# Nanobody replacements against a putative Fis-like DNA-binding protein

The target, a putative Fis-like DNA-binding protein from Betaproteobacteria: MKTIPIAESVRANLQKYLDDLQGIPPTNLHAMLMAAVEKPLLEFVLERTGNNQSLASQWLGIHRNTLRKKMQEQDLLL

The starting nanobody, numbered sequentially like the target: QVQLQESGGGLVQAGGSLRLSCAASGSISKFYNGGWYRQAPGKQREFVAISQLDGIFYAGSVKGRFTISRDNAKNTVYLQMNSLEPEDTAVYYCNVFDSLDSYWGQGTQVTVSA

Co-folded model of the target and the binder:
């Protein structure tokens, strides 16, 4: 499986998105991109830590309360 | 994979109203954008309306007559079409942008008779 540099992937996806908008200005680009990246990040770390939020927060370098808030935003809480 | 289900099209007399619905199924971000495009026979697909998180845009030809709205609990985008004119006759396509990807519905026919 080949990987591409993250910056290259972000630029390509943003260009495609702008092309698909057909000249309509975007108004929520930051929210869309951050959510698109953060969900797989949280899913990956939660999977590898067996849904241990304390350990996952250590891997992520964020406080446990911050992790819980982000999980709510991404519909990852049970 | 996001799947779109359009409804609400049909035949209506000039001056009438229709409400189009587009329900998105599958895993979709709460930050999705939803919009409507239309295509009359022999013409290019043209923009009608789009709802972004805090931004709503309309084509000049429908502004004041059409209203886009969304119900995020149902992942559904609506287009309320009032004061319909024969020139509004077209296939209306729902368009959803999620995670920068574009999804299109199959289209619903709107026919406005004089």
């Amino acid at each position: 499986m080949k990987t591409i540099p993250i910056a290259e992937s972000v630029r390509a996806n943003l260009q495609k998105y702008l092309d698909d908008l057909q000249g309509i200005p975007p108004t929520n680009l930051h929210a869309m991109l951050m959510a698109a990246v953060e969900k797989p990040l949280l899913e990956f770390v939660l999977e590898r830590t067996g849904n241990n939020q304390s350990l996952a927060s250590q891997w992520l370098g964020i406080h446990r309360n911050t992790l819980r808030k982000k999980m709510q935003e991404q519909d990852l809480l049970l | 994979q996001v799947q779109l289900q359009e409804s609400g099209g049909g035949l209506v007399q000039a001056g009438g109203s229709l409400r189009l619905s587009c329900a998105a199924s599958g895993s979709i971000s709460k930050f999705y954008n939803g919009g409507w495009y239309r295509q009359a026979p022999g013409k290019q697909r043209e923009f009608v309306a789009i709802s972004q998180l805090d931004g709503i845009f309309y084509a000049g030809s429908v502004k004041g007559r059409f209203t886009i709205s969304r119900d995020n609990a149902k992942n559904t985008v609506y287009l309320q079409m009032n004061s319909l004119e024969p020139e509004d006759t077209a296939v209306y396509y729902c368009n959803v942008f999620d995670s920068l990807d574009s999804y299109w519905g199959q289209g619903t026919q709107v026919t406005v008779s004089a």

Every structure and binding outcome here was computed, and none was measured.

## CDR1 and its partners in CDR2 and CDR3

Once F31E/G55R was introduced into the starting design, the nanobody became a weaker predicted binder. Binder F31 had rested on target A31 and A35, while G55 only grazed target T27. No reliable pose emerged, but a charged glutamate plausibly suited those nonpolar alanines poorly. The starting design remained the current lead.

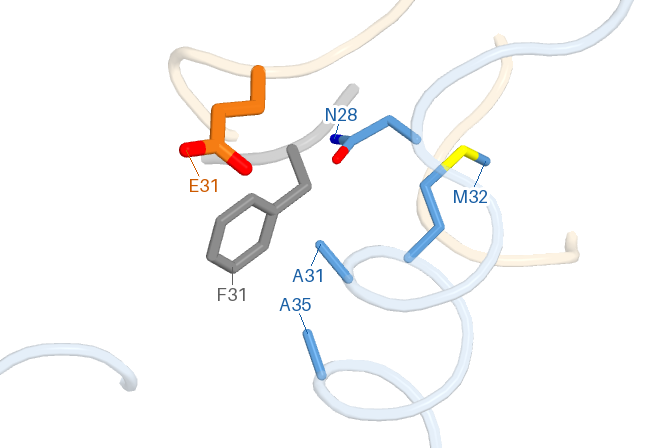
F31E near target N28, A31, M32 and A35, with the old side chain gray, the new one orange and target residues blue. In every panel, a dashed line is a polar contact in that particular model; the discussion ignores those that don't recur across predictions.

Against the target, the S29G/D98T/L100N form performed worse in the model than the current lead, and its placement was uncertain. Binder S29 and D98 had made little or no contact, whereas L100 in CDR3 had lain against target N13, L14 and Y17. Putting a polar amide on that largely hydrophobic patch was the likeliest cost.

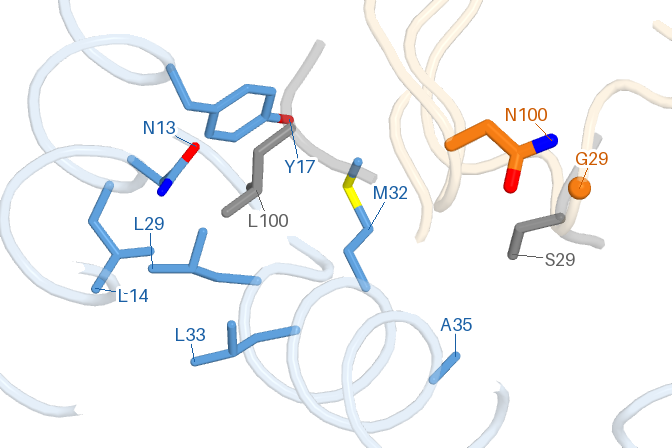
L100N and S29G, laid onto the earlier pose, near target N13, L14, Y17 and A35.

The sequence containing F31W/I50G was predicted to bind more loosely and could not be docked with confidence. Tryptophan may have been too large for the binder's spot beside target A31 and A35. Alternatively, removing I50, which brushed target L21 and I24, may have loosened CDR2.

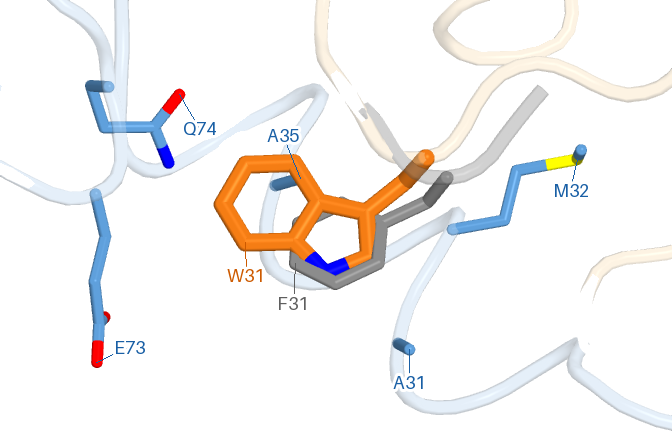
F31W beside target A31, M32 and A35.

## The face opposite target Y17 and the P25–N28 loop

In silico, N33Y/Q52V/D54E lowered affinity. Binder N33 had hydrogen-bonded to target Y17 and N28, and Q52 to the backbone of target P25 and T27. D54 lay at the fringe. The new pose was unresolved, but valine's side chain could not have kept those bonds, and tyrosine was much bulkier than asparagine.

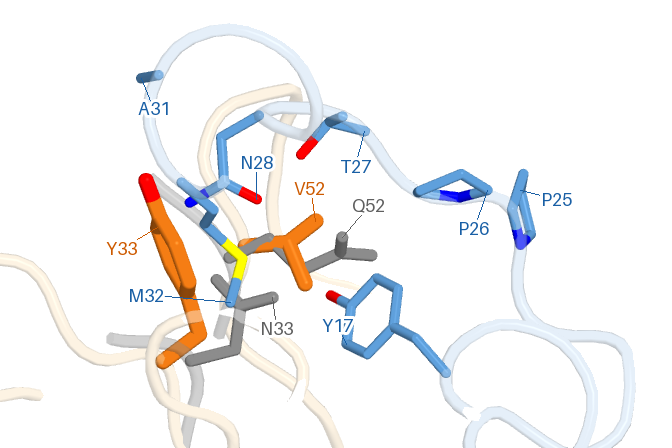
Q52V and N33Y, laid onto the earlier pose, near target Y17, P25, T27 and N28.

The S29T/N33G/D54I mutant's computed affinity seemed lower than the current lead's, again without a trustworthy pose. Binder positions 29 and 54 had only skimmed the target, so suspicion fell on glycine 33, which had no side chain to reach target Y17 or N28.

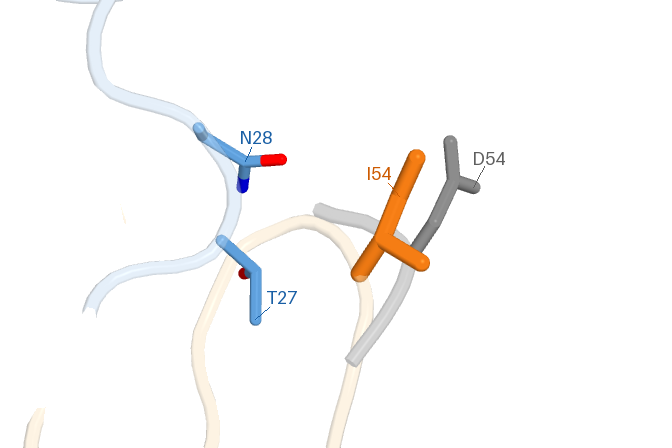
D54I beside target T27 and N28.

For Q52E/F97Y, predicted binding was steady. Binder E52 hydrogen-bonded to target Y17 and T27 but gave up the glutamine's bond to target P25. In CDR3, Y97 kept the phenylalanine's packing on target Y17 and D20, exchanged target L21 for M32, and added a hydrogen bond to D20. Gains and losses may have cancelled, and the pair was not kept.

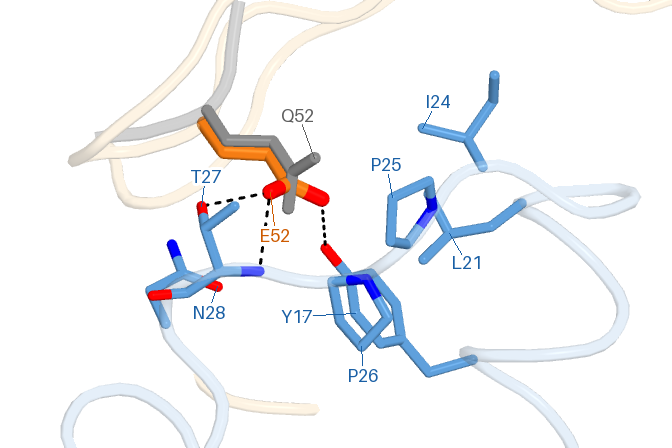
Q52E among target Y17, P25, P26 and T27.

Once N33F/Q52G was introduced, the modelled binder became weaker and had no dependable pose. Neither new residue offered side-chain hydrogen bonding, which probably left target Y17 and the P25–N28 loop short of partners.

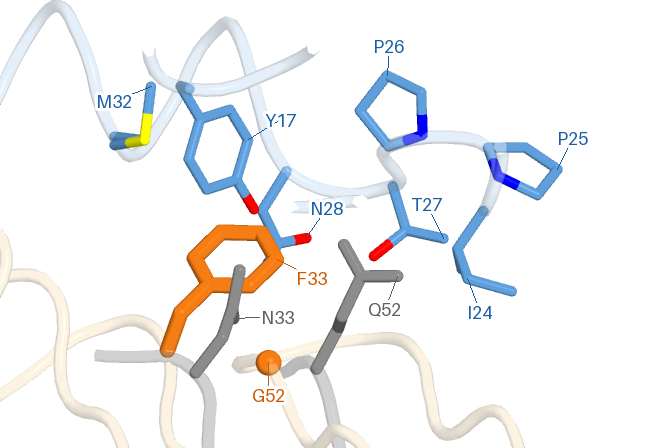
N33F and Q52G facing target Y17, P25, T27 and N28.

The S29T/G34M form was predicted to perform on a par with the current lead and was set aside. Binder position 29 shifted its glancing contact from target A35 to K39, and position 34 stayed clear of the target, so these CDR1 replacements changed little at the interface.

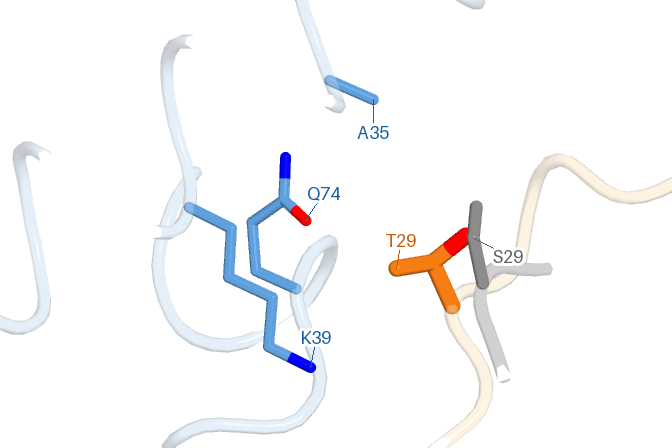
S29T near target A35, K39 and Q74.

The sequence containing N33L/Q52A/L53F bound more loosely in the prediction, with no settled pose. Nonpolar side chains again displaced the binder's hydrogen-bonding pair, which may have sufficed to explain the drop. A ring also replaced L53, which had leaned on target N28.

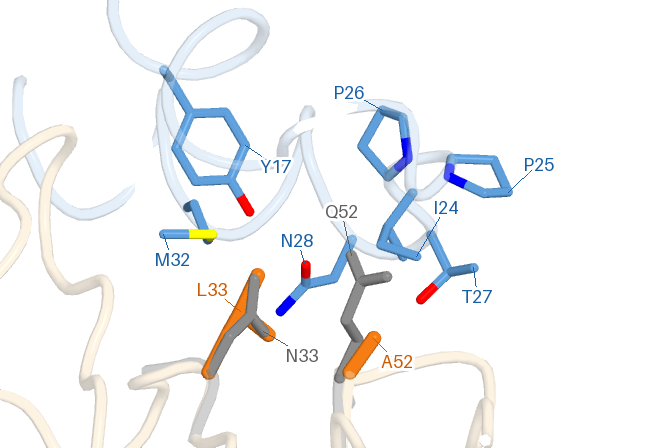
Q52A and N33L, laid onto the earlier pose, near target Y17, P25, T27 and N28.

In silico, L53M/D98Y left affinity about where it was. Binder M53 lay against target N28 as the similarly hydrophobic leucine had, and position 98 still made no lasting contact. Small shifts elsewhere brought no net benefit, and the starting design stayed in place.

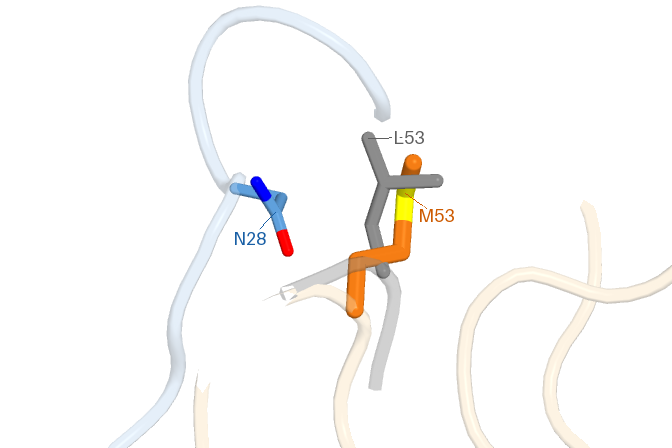
L53M against target N28.

## The target's helices and the neighboring loop

The N33D/F97Y mutant's predicted affinity appeared higher, and it became the current lead. Binder D33 lost the asparagine's bond to target N28 but kept the one to Y17 and now packed against that ring. Binder Y97 contacted target Y17 and M32, and its hydroxyl offered target D20 a hydrogen bond that phenylalanine could not. Binder Y32 also settled onto target A31 and M32. Since F97Y had been neutral alongside Q52E, the gain could not be assigned to tyrosine alone.

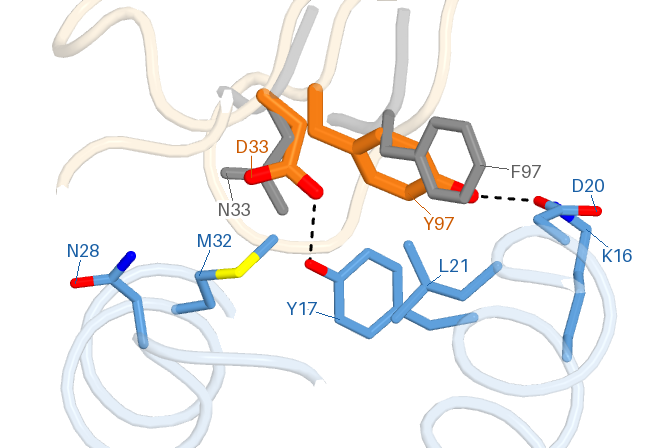
F97Y and N33D near target Y17, D20, N28 and M32.

For D54K/S99A, computed binding was higher, and both replacements were carried forward. Binder A99 covered target A35 and A36 as serine had, perhaps matching their methyl groups better without a hydroxyl. K54, like the aspartate, only grazed target T27 and N28, although binder Q52 and F57 regained contacts with T27. Either replacement could have been responsible.

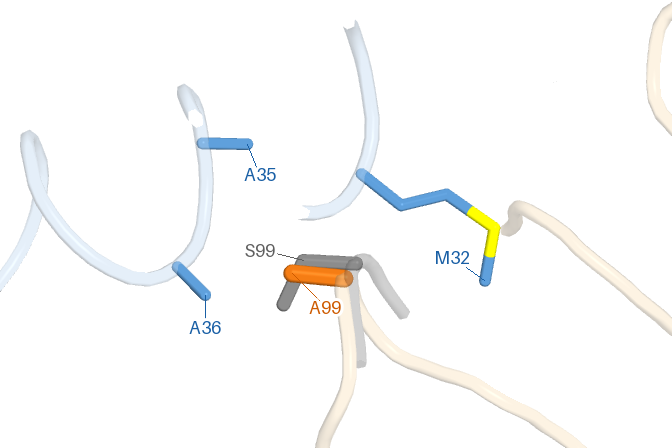
S99A against target M32, A35 and A36.

Once Y32K/F57G was introduced, the nanobody became a weaker binder in the model. Binder Y32 had spanned target A31, M32 and A35, whereas lysine reached only M32. Binder F57 had covered target I24, P25 and T27, whereas glycine scarcely met I24. Losing both aromatic surfaces probably outweighed small gains elsewhere.

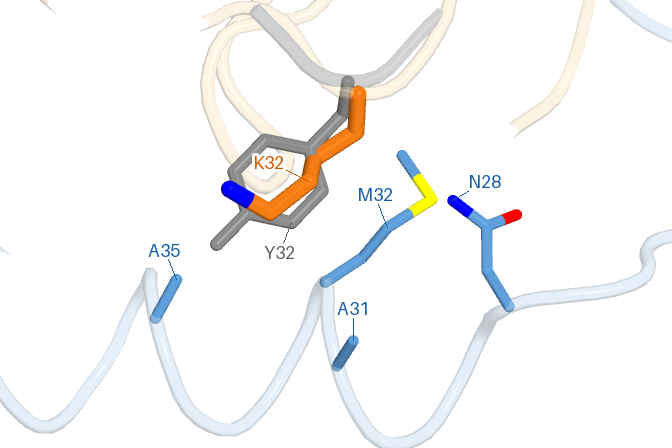
Y32K near target A31, M32 and A35.

The L53F/Y97S/S102D form was predicted to perform far worse than the current lead, and no credible pose was found. Serine was probably too short to reproduce binder Y97's contacts with target Y17, D20 and M32. Binder D102 may also have repelled the like-charged target D20, while the effect of F53 was unclear.

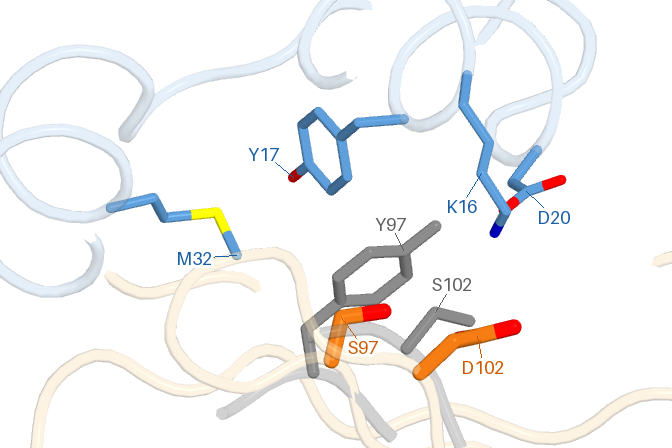
Y97S and S102D near target K16, Y17, D20 and M32.

The sequence containing S29Q/Y97V/A99I was expected to bind far more loosely. Binder Q29 kept the serine's hydrogen bond to target K39, but V97 retained only target Y17, losing D20 and M32. Binder I99 added target M32 to its contacts while neighboring L100 lost target A36, suggesting that the branched side chain crowded the helix.

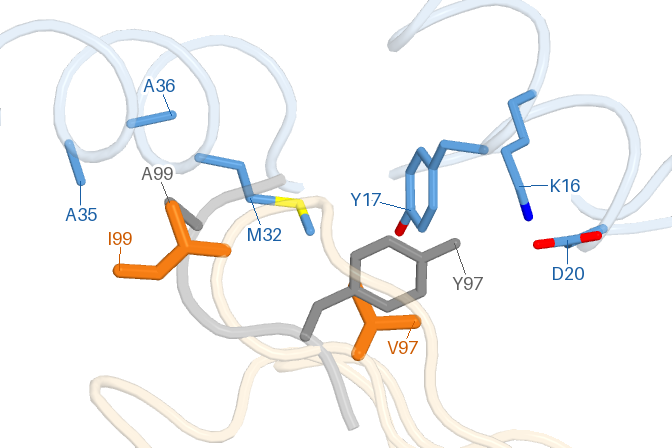
Y97V and A99I near target Y17, D20, M32, A35 and A36.

## The edges of the binding surface

In silico, S29T/F57S/S102G raised affinity, and all three replacements entered the current lead. Binder T29 kept the bond to target K39 and added packing on Q74. G102 lost a faint contact with target D20, which binder W104 now touched. Binder S57 retained only target I24, and Q52 lost its hold on target T27. The contacts did not clearly explain the gain, but the ring at binder position 57 was evidently dispensable here.

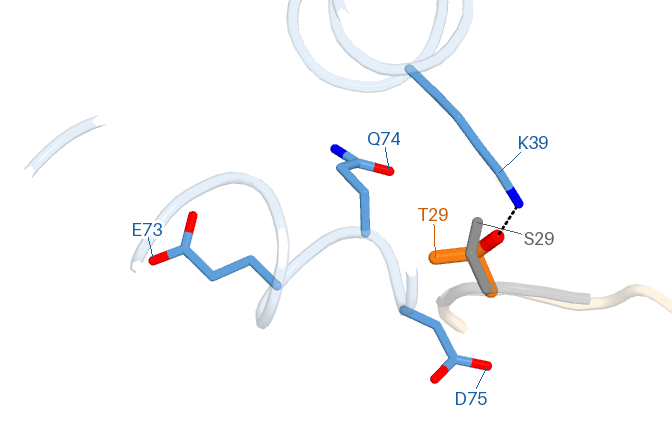
S29T near target K39, E73, Q74 and D75.

The K30R/L53E mutant's modelled affinity seemed the same as the current lead's, so it was not adopted. Binder position 30 stayed off the target, and E53 traded the leucine's packing on target N28 for a hydrogen bond, apparently an even exchange.

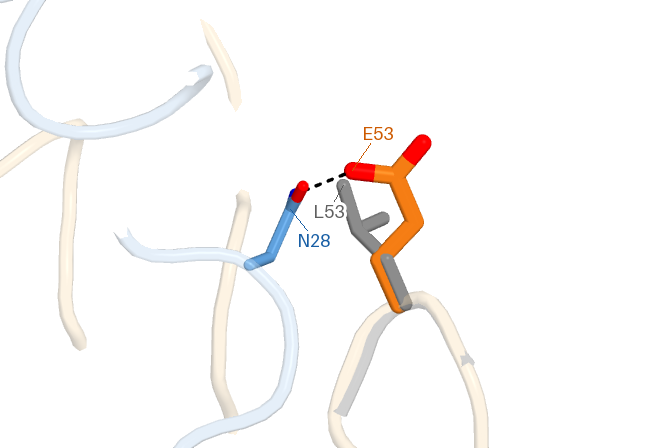
L53E beside target N28.

For K30R/G34D/L53E, predicted binding was higher, and this mutant became the current lead. Binder R30 brushed target N28, and E53 packed against it. Only G34D distinguished this mutant from the previous one, so it made the difference in this background. Yet binder D34 had no steady target contact, and any benefit, perhaps through CDR1 shape or overall charge, was presumably indirect.

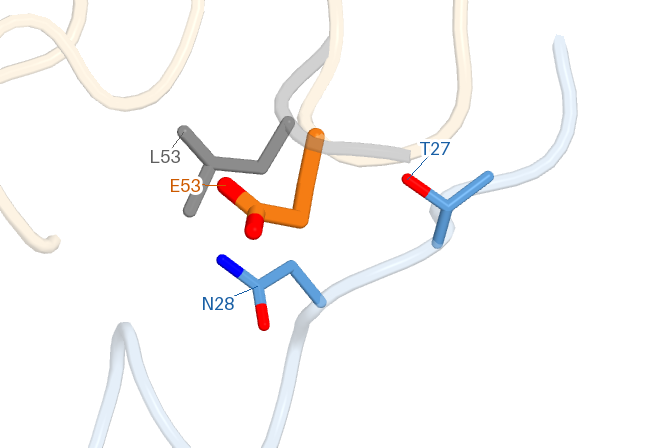
L53E near target T27 and N28.

Once K54Q/A99V was introduced, the nanobody became a far weaker predicted binder. Binder Q54 lay on target T27 as lysine had, though without its charge. V99 reached target M32 as well as A35 and A36, just as isoleucine had. Both branched replacements thus added contact yet accompanied large drops, hinting at too little room, although neither was tested alone.

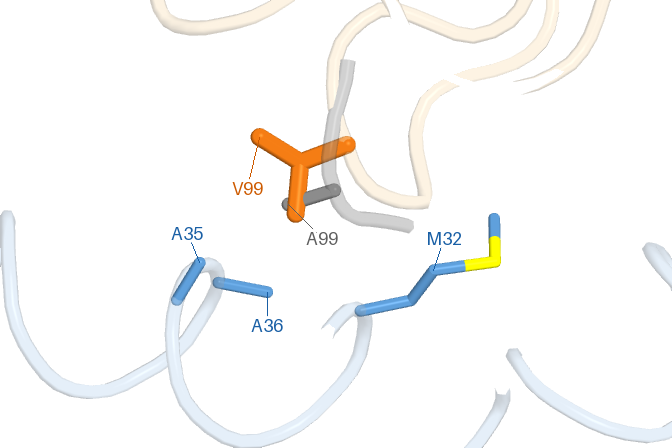
A99V against target M32, A35 and A36.

## What the target wants from a binder

The best design carried S29T/K30R/N33D/G34D/L53E/D54K/F57S/F97Y/S99A/S102G. It had a confidently modelled interface and was predicted to bind far better than the start.

Its sequence: QVQLQESGGGLVQAGGSLRLSCAASGSITRFYDDGWYRQAPGKQREFVAISQEKGISYAGSVKGRFTISRDNAKNTVYLQMNSLEPEDTAVYYCNVYDALDGYWGQGTQVTVSA

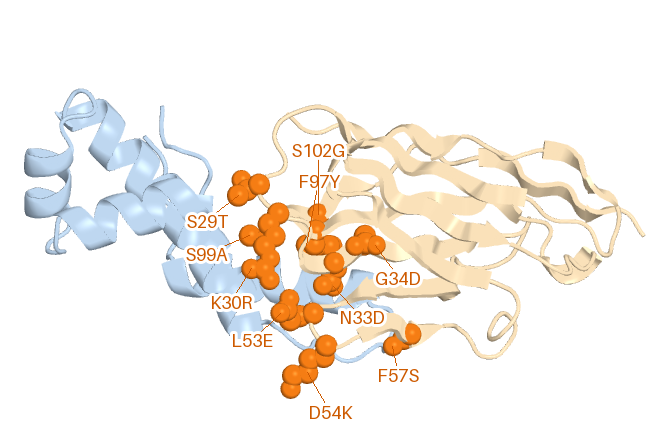
The final complex, with the target pale blue, the binder pale orange and side chains that differ from the start as orange spheres.

The predictions favored a CDR3 fitted closely to the target's helices. Binder position 97 suited an aromatic ring against target Y17, with tyrosine also covering M32 and hydrogen-bonding to D20. Position 99 suited a small residue over target A35 and A36. Position 100 suited hydrophobic leucine, which ended up against target L14, Y17, M32, L33 and A36.

Around this core, the predictions favored aromatics at binder positions 31 and 32, a short polar partner for target Y17 at 33, and a hydrogen-bonding side chain at 52 for the target's loop. Binder T29 bonded to target K39, while framework residues Y37, R45, F47 and W104 met the target's D20–I24 stretch. Binder positions 53 and 57 were more permissive, and aspartate at 34 helped without an evident contact.

The predictions disfavored a small residue at binder position 97, a branched one at 99, a polar one at 100, and glycine or bulky residues at 33, as well as nonpolar residues at 52. Because replacements always came in groups, these preferences remained inferences.